A nanobody against a bacterial peroxiredoxin family protein

The nanobody covers a patch of this peroxiredoxin family protein where a helix runs through a turn into a strand, beside a second strand and close to both ends of the chain. Arginines and aspartates mix here with glycines that leave the backbone exposed. All structures and binding effects described are computed predictions, not experimental results.

Target sequence: MSDRVSTPDNRVVVFLHSGEYDRVHQGLSIAAAATAAGRRVEVYLFWWALERFLLDRLDEPDFAGREDVADRFEARGMPTVRALLEHVRDSGLGTVAGCTGSLGALGSESKAGDSGIDVWLGWSAILQRTAGVADRFYL

Starting nanobody: DVQLQESGGGLVQAGGSLRLSCAASGSALDFDVLGWWRQAPGKEREFVARINRNGYTTLADSVKGRFTISIDSAENTLALQMNRLKPEDTAVYYCFAIDDGMYWGQGTQVTVSS

Co-folded model of the target and the binder:
Amino acid sequence: MSDRVSTPDNRVVVFLHSGEYDRVHQGLSIAAAATAAGRRVEVYLFWWALERFLLDRLDEPDFAGREDVADRFEARGMPTVRALLEHVRDSGLGTVAGCTGSLGALGSESKAGDSGIDVWLGWSAILQRTAGVADRFYL
Amino acid sequence: DVQLQESGGGLVQAGGSLRLSCAASGSALDFDVLGWWRQAPGKEREFVARINRNGYTTLADSVKGRFTISIDSAENTLALQMNRLKPEDTAVYYCFAIDDGMYWGQGTQVTVSS
């Protein structure tokens, strides 16, 4: 625990596994709200959430056969996943990490450098970085 | 144990340019994200710019087109080139770095006169 003296104790950690737009949107909504409150946020991308980022599918609100929801989302001008991510980055408090195990499983190493992901980590490093964080969200 | 030190601040007339630099004592600039915040008197701290390990940059809307963030590999420093400065850019500018911790410097004053 002594190794975290330089890290703000009130940070928020969001683990995104699901590639579904509503889940990624919810995770980034939490992240954006945390940064707006002045809190450091770490977003960790795994599997299908990671794949959505690597394929740059951040403006495709594909609500699983709910075209009525997708239409209302657009009509009301709700922020997209991309807009939320932009807010997180513009705060200066947010980082986005990708899981190396997920990257390897997806076979997507060639896309890693162009994705805007800040750091690539295995679970051992992720566990070490997130030890003791109270506000942790899994989506 | 990491200490960040800013340099390059000063007084400049509106329309002028300044280049800020940031160095880490005792280590290379080997961080996930490097960037700049600023704080004007009586205002909350404001994000200016960041750059990640792959060179992906993000700038605040208020400085896009005027400021450029970069890493000088030869000097191992983070730089902020500030062009077409406005009185509204007057602030203390802070370098920050993020890896498994978050670090910031003590700041350098930039004053832009009318």
């Amino acid at each position: 625990m002594s190794d975290r003296v330089s890290t703000p104790d009130n940070r928020v950690v969001v683990f995104l596994h699901s590639g579904e737009y509503d889940r990624v949107h919810q995770g980034l909504s939490i992240a954006a709200a945390a940064t707006a409150a002045g809190r450091r946020v770490e977003v960790y991308l795994f599997w299908w959430a990671l794949e959505r980022f690597l394929l740059d599918r951040l403006d495709e609100p594909d609500f699983a056969g709910r075209e009525d929801v997708a239409d209302r989302f657009e009509a009301r001008g709700m922020p997209t996943v991309r807009a939320l991510l932009e807010h997180v980055r513009d705060s200066g408090l947010g980082t986005v990490a990708g899981c190396t195990g997920s990257l390897g499983a997806l076979g997507s190493e060639s896309k890693a450098g162009d994705s805007g992901i800040d750091v690539w980590l295995g679970w051992s490093a992720i566990l070490q970085r997130t030890a003791g964080v109270a506000d942790r969200f899994y989506l | 144990d990491v200490q960040l030190q800013e340099s390059g601040g000063g007084l400049v007339q509106a329309g002028g340019s300044l280049r800020l630099s940031c160095a880490a004592s005792g280590s290379a600039l080997d961080f996930d994200v490097l960037g700049w915040w600023r704080q004007a008197p009586g205002k909350e701290r404001e994000f200016v710019a960041r750059i990640n390990r792959n060179g992906y940059t993000t700038l605040a809307d208020s400085v896009k087109g005027r400021f450029t963030i970069s890493i000088d590999s030869a000097e191992n420093t983070l730089a902020l080139q500030m062009n077409r400065l406005k009185p509204e850019d007057t602030a203390v500018y802070y370098c920050f770095a993020i890896d498994d911790g978050m670090y910031w410097g003590q700041g350098t004053q930039v004053t832009v006169s009318s």

Numbering runs sequentially along each chain, without an antibody scheme. Mutations are always in the binder, and each variant is built on and compared with the reference, the best design so far.

At the start, binder W37 and F47 in the framework rest on the target's turn at G92. In CDR2, binder R50 and N52 hold target D118, while CDR1 and CDR3 flank target R129.

The first variant combines Y56F and T58V in CDR2 with Y103L in CDR3. Y56 hydrogen-bonds to target R89 and lies against R89 and G116, T58 also meets R89, and Y103 touches target S6. The variant is a better predicted binder and becomes the reference. F56 keeps the packing without the hydrogen bond, V58 adds target D90, and L103 has no lasting contact. The ring at 56 seems to matter more than its hydroxyl, though no mutation is isolated.

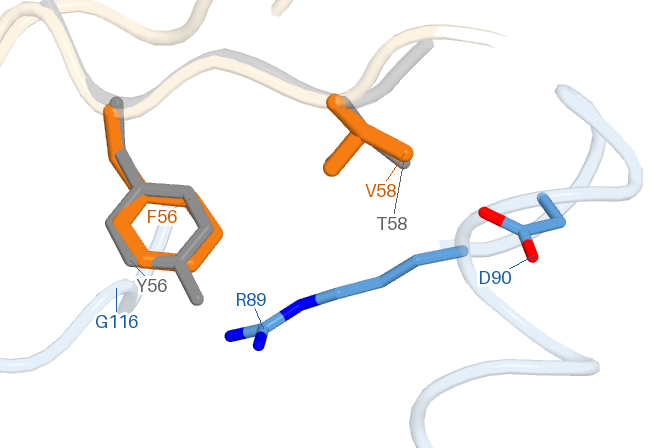
Y56F and T58V near target R89, D90 and G116, with old side chains in gray, new ones in orange and target residues in blue. Dashes in these pictures mark polar contacts in a single prediction; the description keeps to bonds found in a majority of the models.

Next come V58T, I98L and G101T. V58 lies against target R89 and D90, I98 in CDR3 rests on target T95, and G101 has no regular partner. This variant comes out far behind in the prediction, with no reliable placement on the target. Threonine at 58 is tolerated in the starting design, so suspicion falls on CDR3, where replacing glycine may restrict the loop.

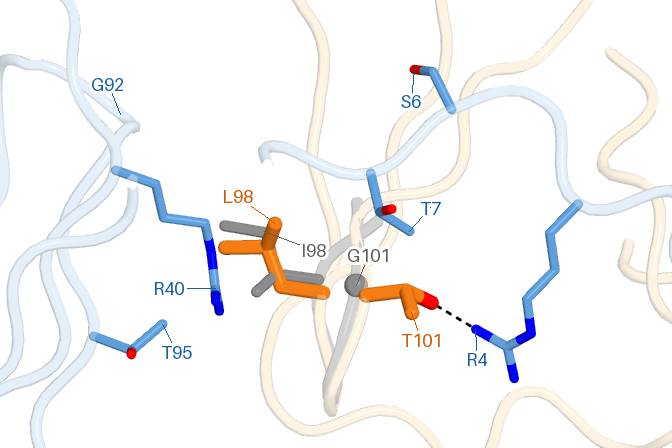
I98L and G101T near target R40, G92 and T95.

R50S, N54M and F56S all alter CDR2. R50 forms a salt bridge with target D118 and a hydrogen bond to the G94 backbone, despite the nearby positive charge of R89. N54 touches target G113, and F56 covers R89 and G116. Predicted binding is much weaker, and the complex is left uncertain. Serines probably lack the reach of arginine and the surface of the ring.

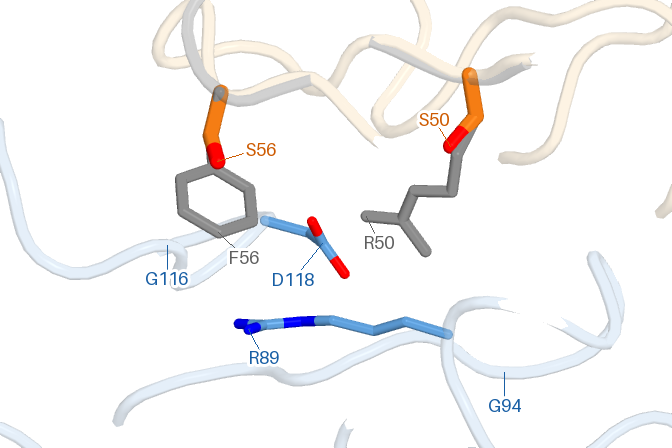
R50S and F56S near target R89, G94, G116 and D118.

D32E in CDR1 is paired with R53Y. D32 sits against target V119 and pairs with R129, while R53 only grazes target D118. The result is far inferior by the score, with no trustworthy binding mode. Glutamate keeps the charge, so its extra length or the bulky tyrosine may be responsible.

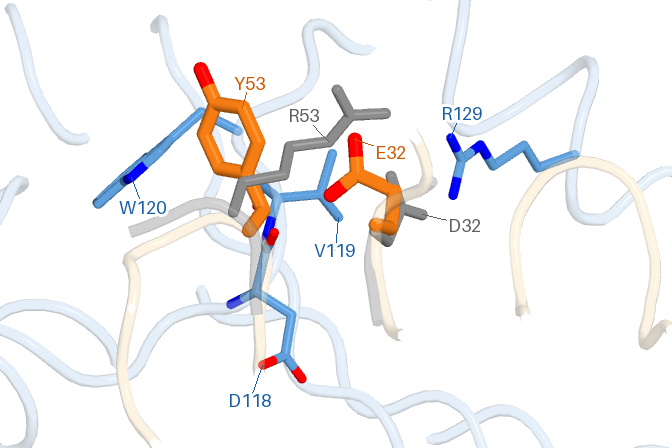
D32E and R53Y near target D118, V119, W120 and R129.

Another variant carries N54Q, D99E and M102T. N54 rests on target G113, D99 brushes target R40 and R129, and M102 brushes R40 and G92. It is a poorer predicted binder. Q54 skims target I117 through W120, the E99 backbone hydrogen-bonds to R40, and T102 makes only light contacts. Elsewhere, binder F96 takes over from F47 on target G92, F56 and V58 leave target R89, and R53 nears the like charge of target R129. The lost packing and added repulsion may outweigh the gains.

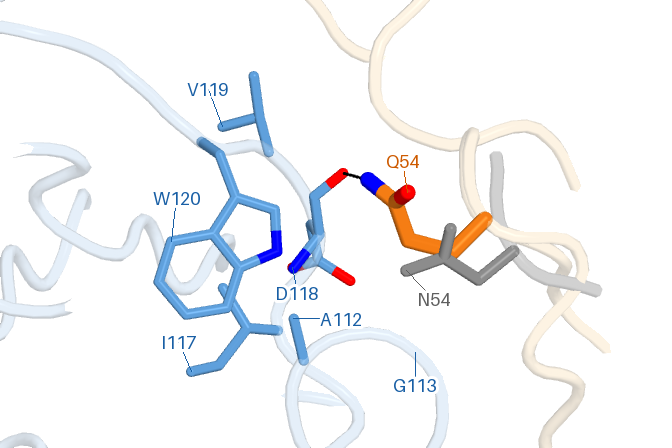
N54Q near target G113 and I117 through W120.

I98L, G101S and L103Y are tried together in CDR3. I98 touches target T95, and the other two have no consistent partner. The combination is predicted to weaken binding. L98 keeps T95 and adds target R40, while S101 and Y103 stay unengaged. The contacts do not explain the loss.

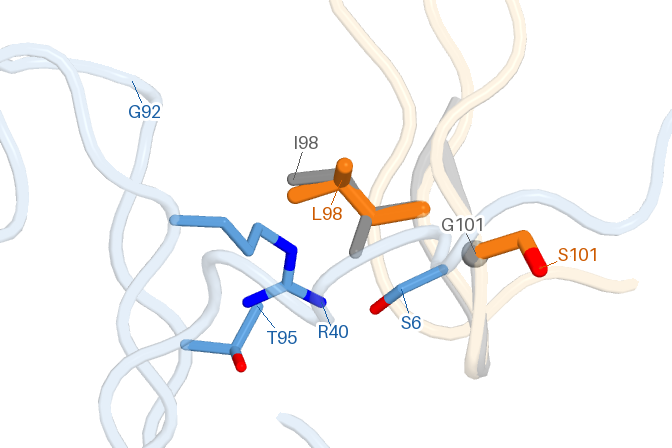
I98L and G101S near target S6, R40, G92 and T95.

R53Q and M102E replace two lightly engaged residues, R53 by target D118 and M102 by target R40 and G92. The variant comes out ahead in the prediction and is the new reference. Q53 has no regular contact, but E102 forms a salt bridge with R40 and a backbone-to-backbone hydrogen bond with target V5. An acid beside the arginine plausibly anchors CDR3 against the N-terminal strand, although removing the charge at 53 may contribute.

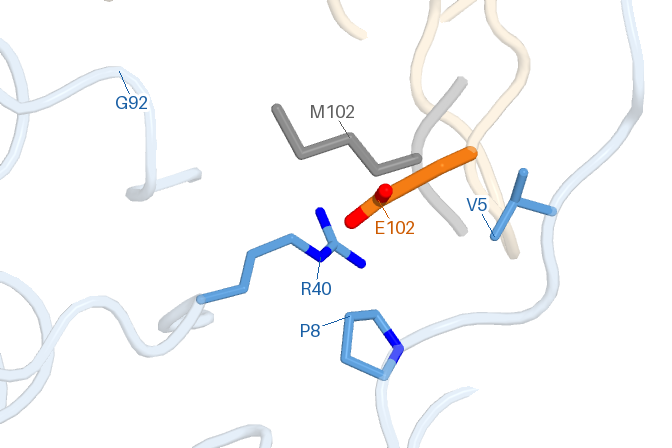
M102E near target V5, P8, R40 and G92.

D100L and E102R change two CDR3 acids. D100 lies against target R129, and E102 holds target R40 and V5. This is a much poorer predicted binder. The nanobody shifts: L100 still meets R129, but R102 turns to target L93 and the G92 backbone. Binder F47 and F56 lose packing, and R50 moves against the positive target R89. Replacing the salt bridge with a charge that R40 should repel is a likely cause.

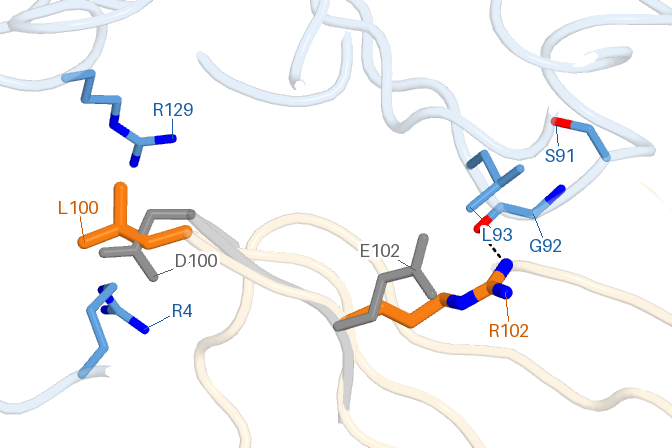
E102R and D100L near target R4, G92, L93 and R129.

In the variant with V58L and E102K, the outgoing valine touches target R89 and the glutamate pairs with target R40 and V5. It falls far behind in the prediction and has no dependable pose. Lysine cannot pair with R40 either, though the larger leucine may add to the loss.

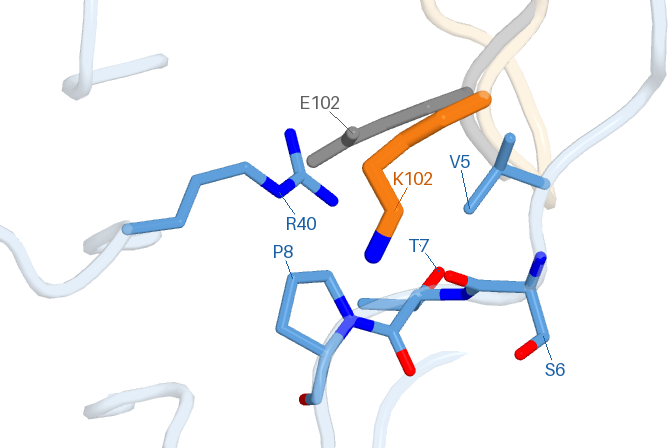
E102K near target V5, P8 and R40.

V58T, D100E and E102A alter the contacts with target R89, with R129, and with R40 and V5, respectively. The variant is far inferior by the score, and its position is unresolved. Alanine brings no repulsion, which suggests that simply losing the acid at 102 is costly, but the accompanying mutations leave room for doubt.

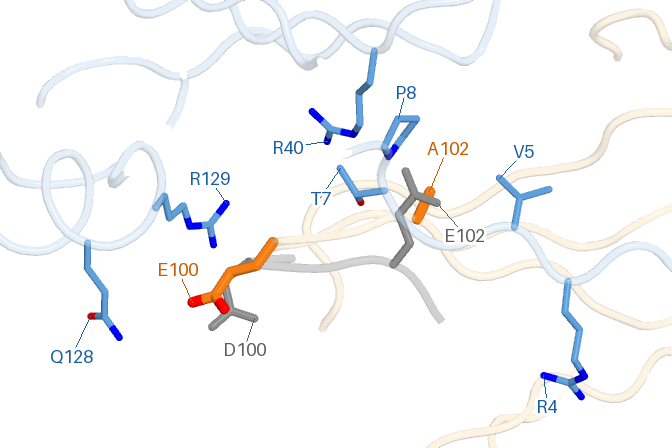
D100E and E102A near target V5, R40 and R129.

V33N, N52V and V58D follow. V33 in CDR1 rests on target D118, N52 hydrogen-bonds to D118 and the target S115 backbone, and V58 meets R89. They are predicted to weaken binding sharply, leaving no convincing complex. Valine cannot make the side-chain hydrogen bonds of N52, and D58 may sit too near the acidic target D90.

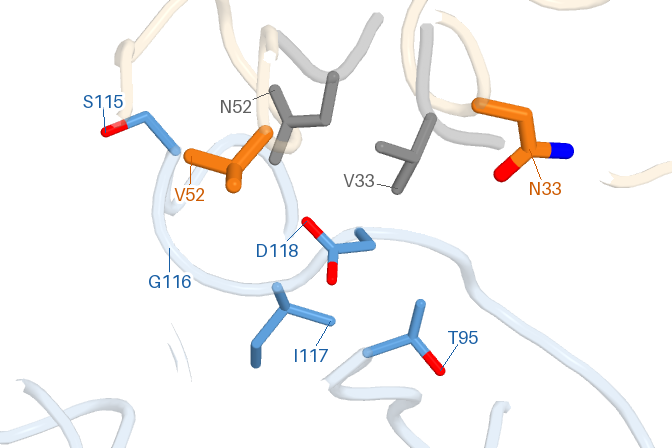
N52V and V33N near target T95, S115 and D118.

R50H is combined with D100Q. R50 bonds to target D118 and the G94 backbone, and D100 lies on target R129. Predicted binding is again much weaker, without a settled orientation. Histidine, shorter and mostly neutral, may fail to reach G94, while glutamine removes a negative charge beside R129.

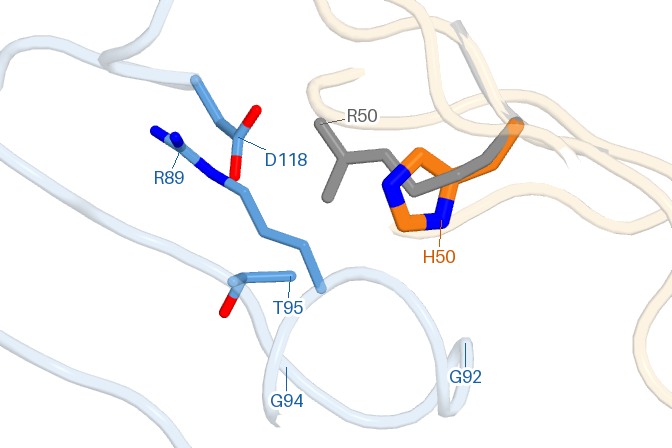
R50H near target R89, G94 and D118.

D32Q, V33K and D99E come next. D32 pairs with target R129 and touches V119, and V33 rests on target D118. In this reference, D99 has a salt bridge to target R4 and a backbone hydrogen bond to R129. The variant is a far poorer predicted binder that cannot be placed with confidence. Glutamine gives up a salt bridge, and lysine may be too long for the valine's space, even beside an acid.

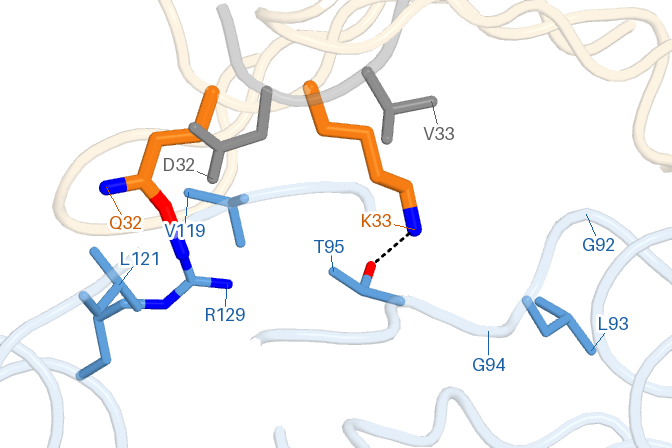
D32Q and V33K near target T95, V119 and R129.

G101S and L103Y now appear as a pair. G101 grazes target R4, V5 and T7, and L103 grazes target D3. The pair is inferior by the score. Neither new residue keeps a steady contact. Both belong to the earlier CDR3 variant that also fell behind, so at least one seems to suit the loop poorly.

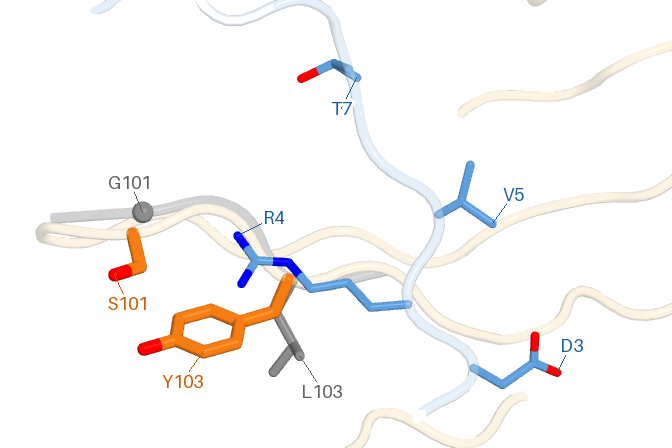
G101S and L103Y near target D3, R4, V5 and T7.

F31Y, N54D and D99Y span all three CDRs. F31 brushes target R4, N54 now rests on target S115, and D99 bonds to R4 and R129. The prediction puts this variant far behind, with no credible pose. Tyrosine at 99 cannot keep the salt bridge, and D54 adds an acid near target D114, either of which could hurt.

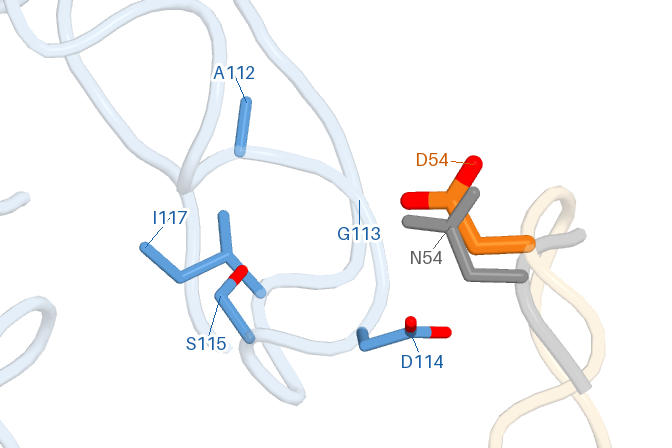
N54D near target G113, D114 and S115.

D32E, D100E and L103E introduce glutamates where D32 holds target V119 and R129, D100 lies on R129, and L103 skims target D3. The variant is far inferior by the score. The pose moves, with E32 keeping both partners, E100 only grazing R129 and E103 making no lasting contact. The longer acids may displace the loops, and E103 may be repelled by D3.

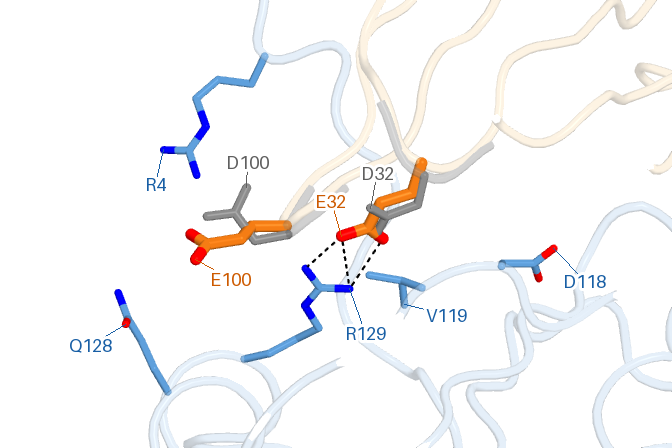
D32E and D100E near target R4, V119 and R129.

A28I, R50K and V58S are made together. A28 in CDR1 has no regular partner, R50 bonds to target G94 and D118, and V58 touches target R89. The variant is a better predicted binder and takes over as the reference. I28 makes no steady contact, S58 still meets R89, and K50 keeps the G94 hydrogen bond but loses the D118 salt bridge, which is evidently dispensable here. Binder K64 gains a salt bridge to target D90, binder Q3 bonds to the target S2 backbone, and binder N54 returns to target G113. Slimmer residues at 50 and 58 may let the framework settle closer, but no single mutation can be credited.

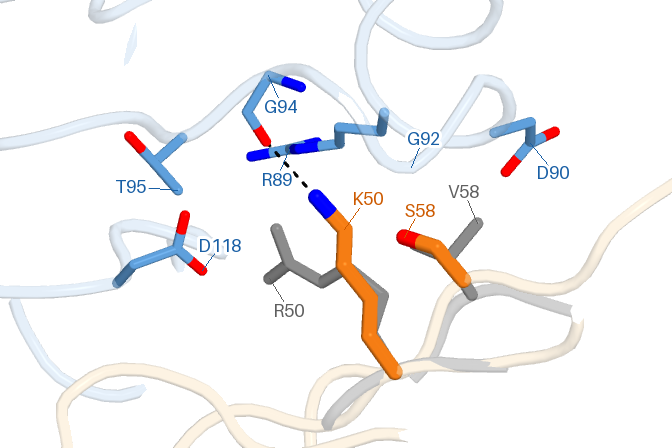
R50K and V58S near target R89, D90, G94 and D118.

E102A is paired with L103Y. E102 holds target R40 and V5, and L103 now lies against target S2 and R4. Predicted binding weakens greatly, and no reliable complex emerges. The lost salt bridge is a probable cause, and tyrosine may also fit poorly against the target's N-terminus.

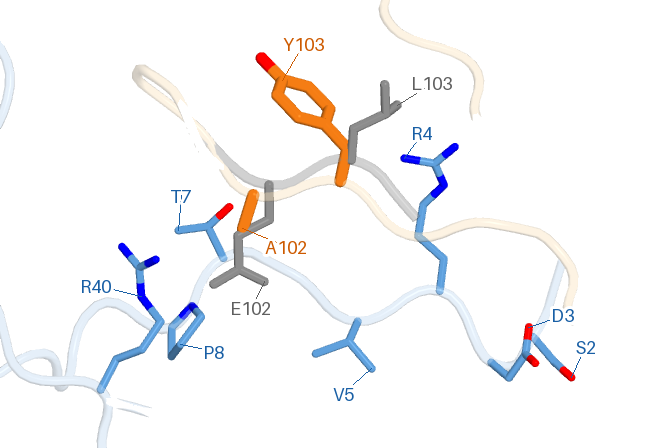
E102A and L103Y near target S2, R4, V5 and R40.

The best design is the reference carrying A28I, R50K, R53Q, Y56F, T58S, M102E and Y103L relative to the start. It is a far better predicted binder than the starting nanobody, with a confidently modelled interface.

Final nanobody: DVQLQESGGGLVQAGGSLRLSCAASGSILDFDVLGWWRQAPGKEREFVAKINQNGFTSLADSVKGRFTISIDSAENTLALQMNRLKPEDTAVYYCFAIDDGELWGQGTQVTVSS

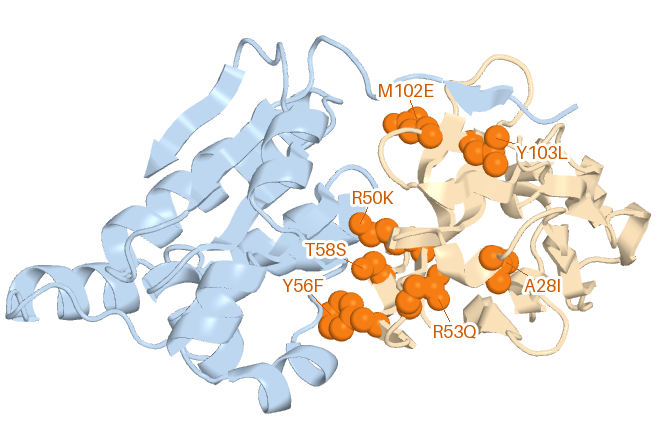
The final complex, with the target in pale blue, the binder in pale orange and side chains that differ from the start as orange spheres.

For this target, the predictions favor acids facing its arginines: binder E102 for R40, D32 for R129 and D99 for R4, with D100 also against R129. They favor glycine at 101 and leucine at 103 where CDR3 meets the target's N-terminus. Binder W37 and F47 cover the target turn at G92, and F56 with a small neutral residue at 58 covers target R89. A long basic residue at 50 reaches the target G94 backbone, binder V33 and N52 meet target D118, and binder K64 pairs with target D90.

The predictions disfavor positive or neutral replacements for E102, short residues at 50, loss of the ring at 56, and lengthening the aspartates at 32, 99 and 100. Because every variant changes several residues, these preferences are inferences from combinations, best supported at position 102.